Designing a nanobody against a Giardia fibroblast growth factor family protein

The target is a fibroblast growth factor family protein from Giardia: MIELANRALIRLRSCNTGKYLRIMRTGEVNATGGKGPDAVFIVHRIDANHIKLNSAESTKYWLRVDPNGEIHTDGNSGQASRFVVKHDSRFNISLSPVECLDWHLGATRTGVVPPCTNVTSGRDGRFIVERVESWPTNY

The starting nanobody, numbered sequentially along its chain, is: QVQLVESGGGLVQPRGSLRLSCAASGFTFYILEMSWYRQAPGKEREMVSTISLLGANINYSDSVKGRFTISRDNAKNTVYLHMNSLKPEDTAVYYCNAKYDGESPWGQGTQVTVSS

Computed backbone of the complex, before any changes:
């Protein structure tokens, strides 16, 4: 999918809140964001189905899932920072840590990002991918 | 081949002001963080200020905080450093740095000299 190409700048709109997943400057992760800069991720594509997600505005932050399913921003080259992408449709996706495909990155109705163990494959575990237009063309 | 070209350096009196510019060219996709560093004679190169792609995260070294302001214009792919209340200690070669395509290219530098 071109929307999740390597180096793509994207936003992820939670199907549960209608708001955007974001990593705040403090490292807090929530799904209460608007279309601000802290909701922009860089896609780092590992292979056809695996990606890592890096904050475009705080590039030290990479999403990671710990052994209890909790979300952190200290991701690295290890397996805990890798997500399997599953498409429900072209833009509607779910993201599962590669180490447990029954877990999902998601959001509660109030915009909390709960442990991935507590997210279903339904609305709370689904995001709409939105590509961000961010650089000059024609140079 | 990405090029970074600094300009705006010169000789200035204490408490004076200067505006540095760094224009980037030769890129085919976005440039992430852009930064200003400086190096005085006999000293190591040190960070002065950094600015994120969309400008939401800006950092300053303690030595310049409150006196210098960084900004960027992504339509021109240019980063600026507005320097106010200049001190002789600010005398250095100022370098632009960018994070691009997994690399961190540098400009050639521009000399700032604050007379004492």
């Amino acid at each position: 999918m071109i929307e999740l190409a390597n180096r793509a700048l994207i936003r992820l709109r939670s199907c549960n809140t209608g708001k955007y997943l974001r990593i705040m400057r403090t490292g807090e992760v929530n799904a209460t964001g608007g279309k601000g800069p802290d909701a922009v991720f860089i896609v780092h594509r590992i292979d056809a189905n695996h990606i890592k997600l890096n904050s475009a505005e705080s590039t030290k932050y990479w999403l990671r899932v710990d052994p209890n399913g909790e979300i952190h921003t200290d991701g690295n080259s290890g397996q805990a920072s890798r997500f399997v992408v599953k498409h429900d449709s072209r833009f509607n996706i779910s993201l599962s840590p590669v180490e447990c495909l029954d877990w999902h990155l998601g959001a509660t109705r109030t915009g909390v990002v709960p442990p991935c163990t507590n997210v279903t494959s339904g609305r709370d575990g689904r995001f709409i991918v939105e590509r961000v237009e961010s650089w000059p063309t024609n140079y | 081949q990405v090029q970074l070209v600094e300009s705006g350096g010169g000789l200035v009196q204490p408490r004076g002001s200067l505006r540095l510019s760094c224009a980037a060219s030769g890129f085919t996709f976005y440039i992430l963080e852009m930064s200003w560093y400086r190096q005085a004679p006999g000293k190591e190169r040190e960070m002065v200020s950094t600015i994120s792609l969309l400008g939401a995260n800006i950092n300053y070294s303690d030595s310049v905080k409150g006196r210098f302001t960084i900004s960027r214009d992504n339509a021109k792919n240019t980063v600026y450093l507005h320097m106010n209340s200049l001190k002789p200690e600010d005398t250095a070669v100022y370098y632009c740095n960018a994070k691009y395509d997994g690399e961190s290219p540098w400009g050639q530098g521009t000399q700032v000299t604050v007379s004492s």

Every structure and binding outcome here is a computed prediction, and none comes from an experiment.

1. Q: Would you keep or drop S52H, in the binder's CDR2? A: Drop it; predicted binding suffers badly. In the parent, meaning the best design so far, S52 lies against target E57 and hydrogen bonds to it. With histidine, the binder cannot be placed reliably on the target. A ring may simply need more room than this site offers.

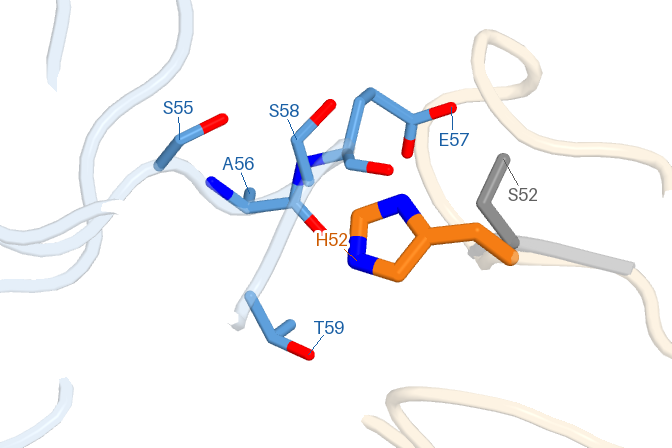
S52H laid onto the parent's pose near target E57, S58 and T59, with the old side chain gray, the new one orange and target residues blue. Each close-up shows one of several predicted models, with close polar atoms joined by dashes; the text goes by what most predictions agree on, which may be fewer bonds.

2. Q: Do S52Y, L53I, G55S and N57H, all in CDR2, weaken binding? A: Yes, they are predicted to weaken it greatly. The parent hydrogen bonds to target E57 through S52 and the backbone of L53 and G55, while binder N57 bonds to target R25, S58 and the E57 backbone. No convincing complex forms, and the blame cannot be assigned to any single replacement.

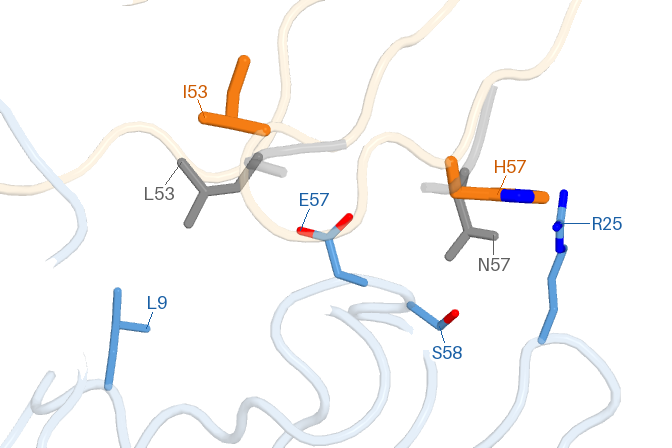
L53I and N57H laid onto the parent's pose, with target L9, R25, E57 and S58.

3. Q: Would ordering Y30F, in CDR1, give us a better binder than we have now? A: No, a worse one is expected. Binder Y30 rests against target R7 and L9 and hydrogen bonds to the R7 backbone. Phenylalanine keeps the ring but lacks the hydroxyl, and the binder's placement becomes uncertain. This suggests that the hydroxyl helps anchor the loop.

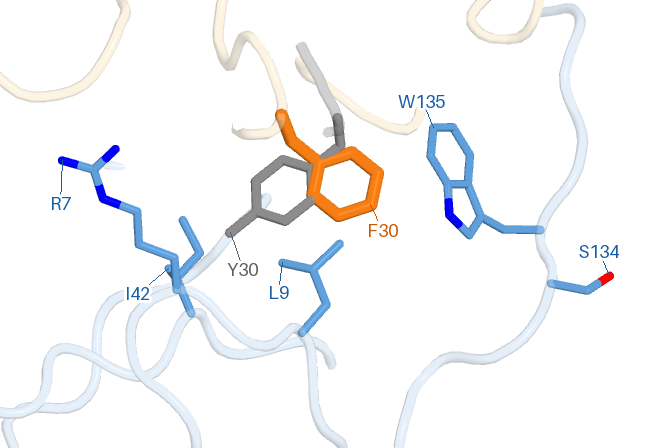
Y30F with target R7, L9, I42 and W135.

4. Q: Would T28H, in CDR1, be a gain or a loss for binding? A: Neither one; predicted binding is about the same. Neither threonine nor histidine makes a lasting contact with the target here. Binder L53 newly touches target W135, but with no evident benefit, and the starting design remains the parent.

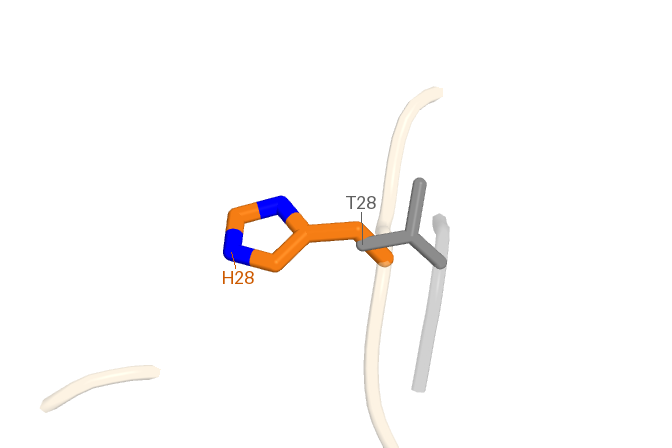
T28H, with no target residue near enough to be drawn.

5. Q: With F29R and Y30N in CDR1 and L54Y and N57R in CDR2, would the binder hold on more firmly? A: No, far less firmly, by the prediction. In the parent, F29 and Y30 lean on target R7, L54 sits against target P37, V40 and E57, and N57 bonds to target R25. The design finds no dependable binding position. Placing new arginines near target R7 and R25 could cause repulsion, though the other replacements may matter as much.

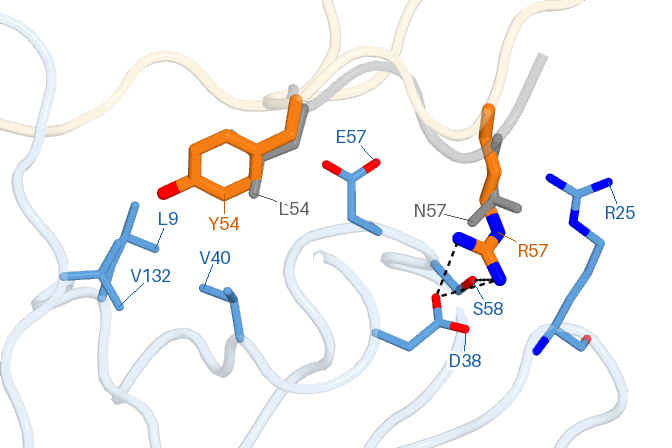
L54Y and N57R with target R25, V40, E57 and S58.

6. Q: Does the S52R design lose affinity for the target? A: Yes, much of the predicted affinity is lost. Arginine looks like a natural partner for the acidic target E57, yet exchanging the serine's short hydrogen bond for this long side chain leaves no credible complex. As with histidine, size is the likely problem, and an opposite charge does not make up for it.

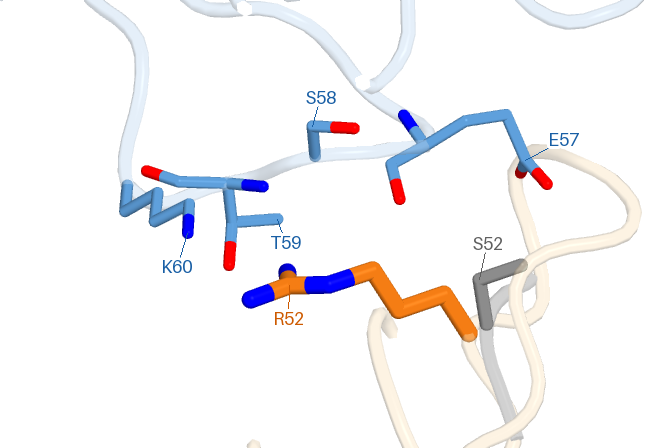
S52R laid onto the parent's pose, with target E57, S58, T59 and K60.

7. Q: Would you keep or drop A56W, in CDR2? A: Drop it; modelled binding falls sharply. Binder A56 tucks against target P37 and E57, and its backbone hydrogen bonds to E57. With tryptophan, no trustworthy arrangement emerges. The large indole probably cannot fit where a methyl group sits without pushing the loop away.

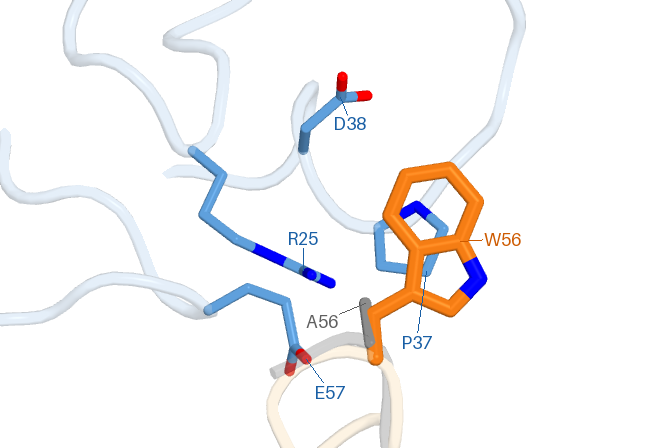
A56W with target R25, P37, D38 and E57.

8. Q: Do Y30I and L32S in CDR1, with L53D and N57Q in CDR2, weaken binding? A: Yes, severely in the prediction, which leaves the complex unresolved. The design removes the tyrosine that bonds to target R7, shrinks the leucine covering target I42 and T59, and lengthens the amide that reaches target R25 and S58. It also adds an acid where the binder's backbone meets target E57. Any of these could contribute.

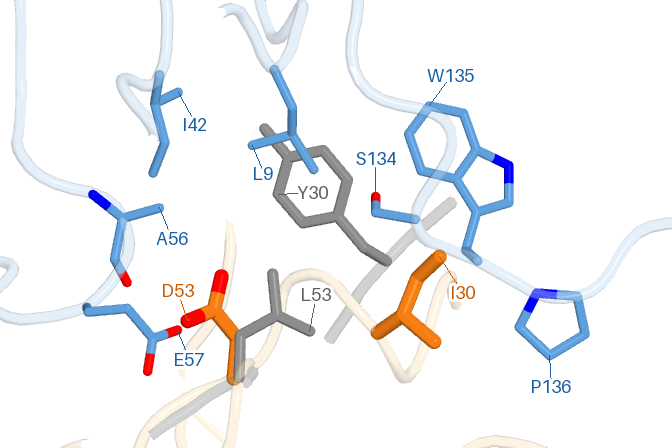
Y30I and L53D laid onto the parent's pose, with target L9, I42, E57 and W135.

9. Q: Would ordering L53H alone give us a better binder? A: No, a far worse one is predicted. In the parent, L53 hydrogen bonds to target E57 through its backbone, which histidine could do in principle. Even so, the design has no well-defined place on the target. The contacts do not explain why this side chain matters so much.

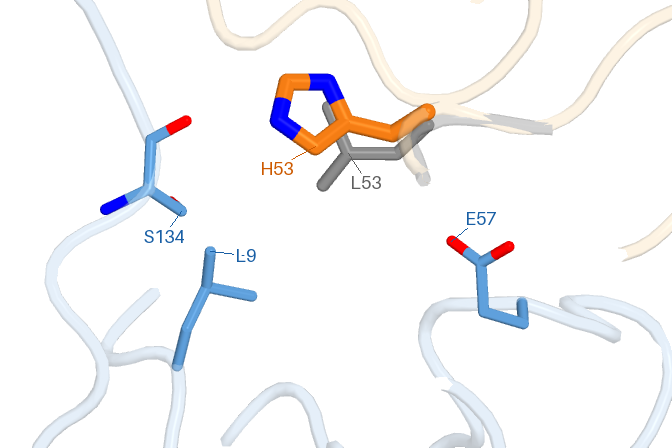
L53H laid onto the parent's pose, with target L9, E57 and S134.

10. Q: Would S52K, A56K and N57Y in CDR2, plus D101E in CDR3, be a gain or a loss? A: A large loss in computed binding, with no reliable docking. The parent's S52, A56 and N57 gather around target E57, while D101 forms a salt bridge with target R7. Glutamate keeps that negative charge, but all the CDR2 replacements add bulk. Crowding is plausible, although their effects cannot be separated.

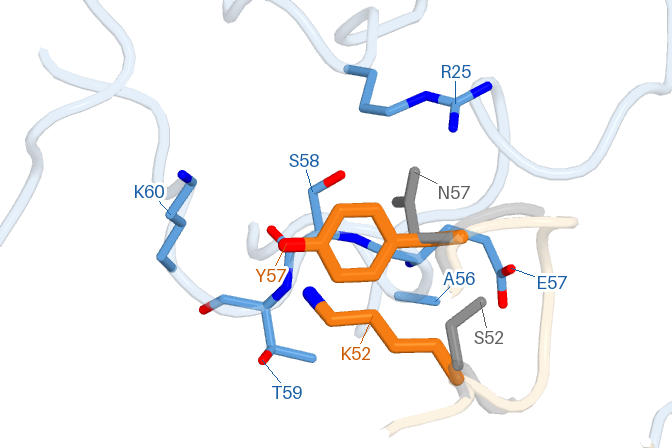
N57Y and S52K laid onto the parent's pose, with target R25, E57, S58 and T59.

11. Q: With Y30E and L32V in CDR1 and S52K and G55Y in CDR2, would the binder grip the target more firmly? A: No, its expected grip is much weaker, and its position is unclear. The CDR1 replacements take away surface that meets target R7, L9, I42 and T59. Those in CDR2 put large residues where small ones hydrogen bond to target E57. Either loop, or both, could account for the loss.

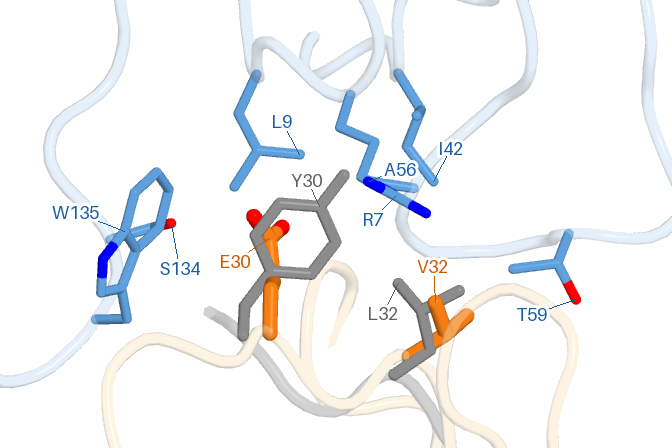
Y30E and L32V laid onto the parent's pose, with target R7, L9, I42 and T59.

12. Q: Does F29D, in CDR1, cost the binder affinity? A: No, it gains predicted affinity. Phenylalanine only rests against target R7, whereas aspartate forms a salt bridge with it. The backbone of binder Y30 also gains a hydrogen bond to R7, and framework residue A75 now meets target T137. Pairing the arginine's positive charge seems to serve better than covering it with a ring. F29D is carried forward in the new parent.

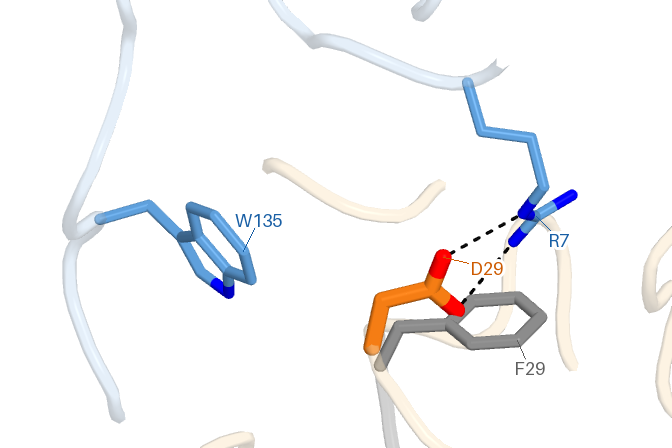
F29D with target R7 and W135.

13. Q: Would you keep or drop G55D, in CDR2? A: Drop it; computed binding suffers greatly. The backbone of binder G55 hydrogen bonds to target E57, and with aspartate no clear binding mode remains. The added acid may repel E57, or the loop may need a backbone shape that glycine adopts more easily.

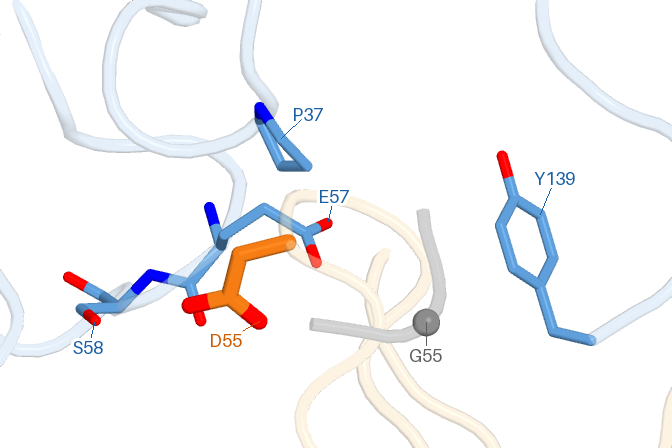
G55D laid onto the parent's pose, with target P37, E57, S58 and Y139.

14. Q: Does L54F, in CDR2, weaken binding? A: No, it is predicted to strengthen it. In the current parent, L54 nestles among target P37, V40, E57, W135 and Y139, with a backbone hydrogen bond to E57. Phenylalanine keeps the same partners, so the contacts alone do not explain the gain. Its broader ring may fill this largely nonpolar, partly aromatic site more fully. The parent now carries F29D and L54F.

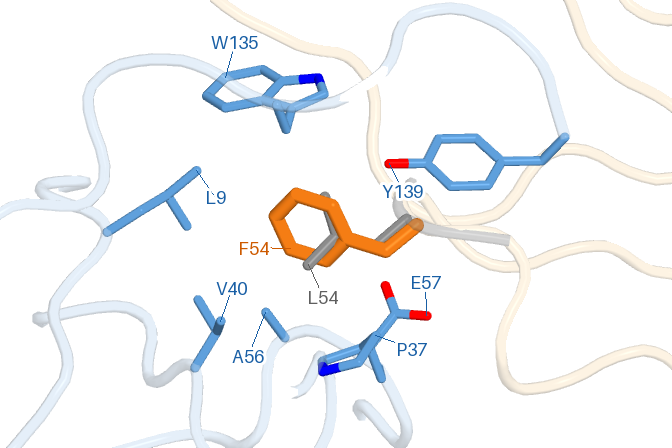
L54F with target P37, V40, E57, W135 and Y139.

15. Q: Would ordering D29Y in CDR1, with K99D, G102D and S104Y in CDR3, give us a better binder? A: No, the prediction is a worse one. Y29 lies against target R7 without the salt bridge. Binder Y30 loses its own backbone's hydrogen bond to R7, and both Y30 and D101 lose their packing against it. In CDR3, D99 only grazes target T59, as lysine does, D102 brushes R7, and position 104 still has no lasting contact. The looser hold on R7 is a likely cause, though D29Y is not tested alone.

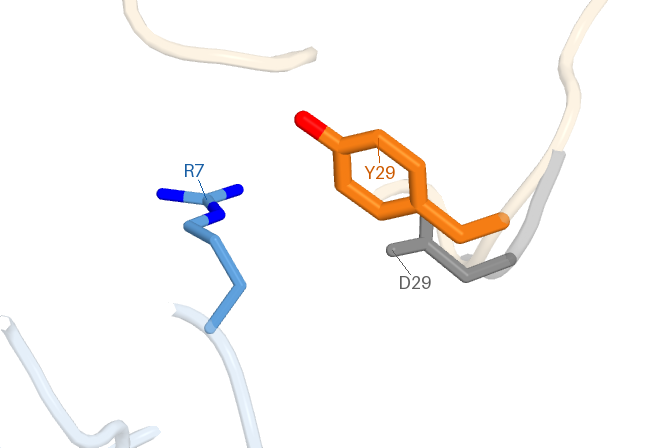
D29Y with target R7.

16. Q: Would Y30I, S52R, L53P and Y100F, spread across the three CDRs, be a gain or a loss? A: A heavy predicted loss, with no settled complex. The parent's Y30 bonds to target R7 and lies against L9 and W135, whereas its Y100 only skims R7. Proline at binder position 53 has no backbone NH to offer target E57. S52R is already damaging alone in design 6, so it may be enough to explain this result.

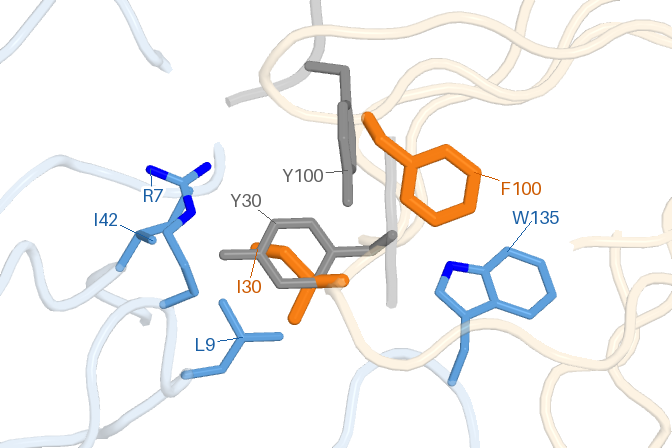
Y30I and Y100F with target R7, L9, I42 and W135.

17. Q: With E33D in CDR1, S52G in CDR2, and K99L and D101H in CDR3, would the binder hold on more firmly? A: Yes, more firmly in the prediction, and all four are kept. D33 hydrogen bonds to target T59, where E33 has no stable contact, and L99 packs against T59, which lysine scarcely reaches. H101 trades the salt bridge with target R7 for a hydrogen bond while staying packed against it. G52 gives up serine's bond to target E57, but binder N57 gains packing and a backbone hydrogen bond there. Smallness may therefore matter more than the hydroxyl at position 52, though no replacement can be credited alone.

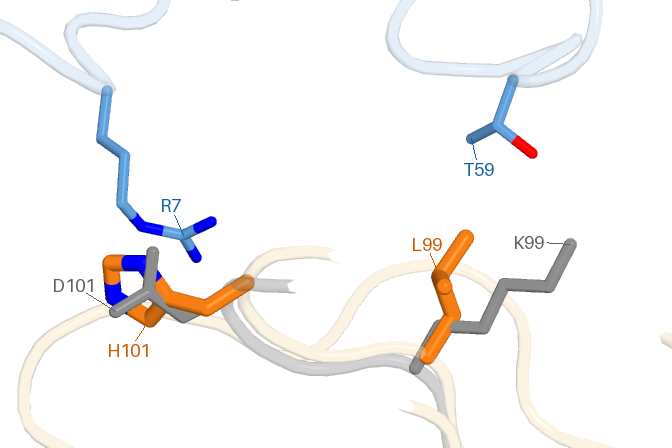
D101H and K99L with target R7 and T59.

The best design overall is design 17, which carries F29D, E33D, S52G, L54F, K99L and D101H. It has a confidently modelled interface and is predicted to bind far better than the start: QVQLVESGGGLVQPRGSLRLSCAASGFTDYILDMSWYRQAPGKEREMVSTIGLFGANINYSDSVKGRFTISRDNAKNTVYLHMNSLKPEDTAVYYCNALYHGESPWGQGTQVTVSS

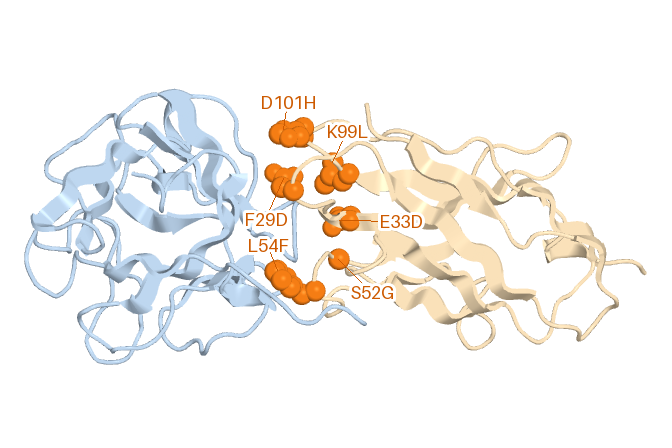
The whole final complex, with the target pale blue, the binder pale orange and side chains that differ from the start as orange spheres.

What, then, does this target want from a binder? Around target R7, the predictions favor aspartate at binder position 29 and tyrosine, with its hydroxyl, at 30. Around target E57, they favor a compact CDR2 that hydrogen bonds through its backbone, with serine or glycine at 52 and with L53, G55, A56 and N57 retained. Binder position 54 is where extra bulk pays, with phenylalanine facing target P37, V40, W135 and Y139.

Binder L32 covers target I42 and T59, while the binder's D33, L99 and H101 are supported only as a group with G52. In the final model, framework residues R72, N74 and A75 also engage the target's tail at T137 and Y139, though no design varies them. The predictions argue against large side chains at binder positions 52 and 56, histidine at 53, an acid at 55, and giving up the hydrogen bond from Y30 or the salt bridge from D29.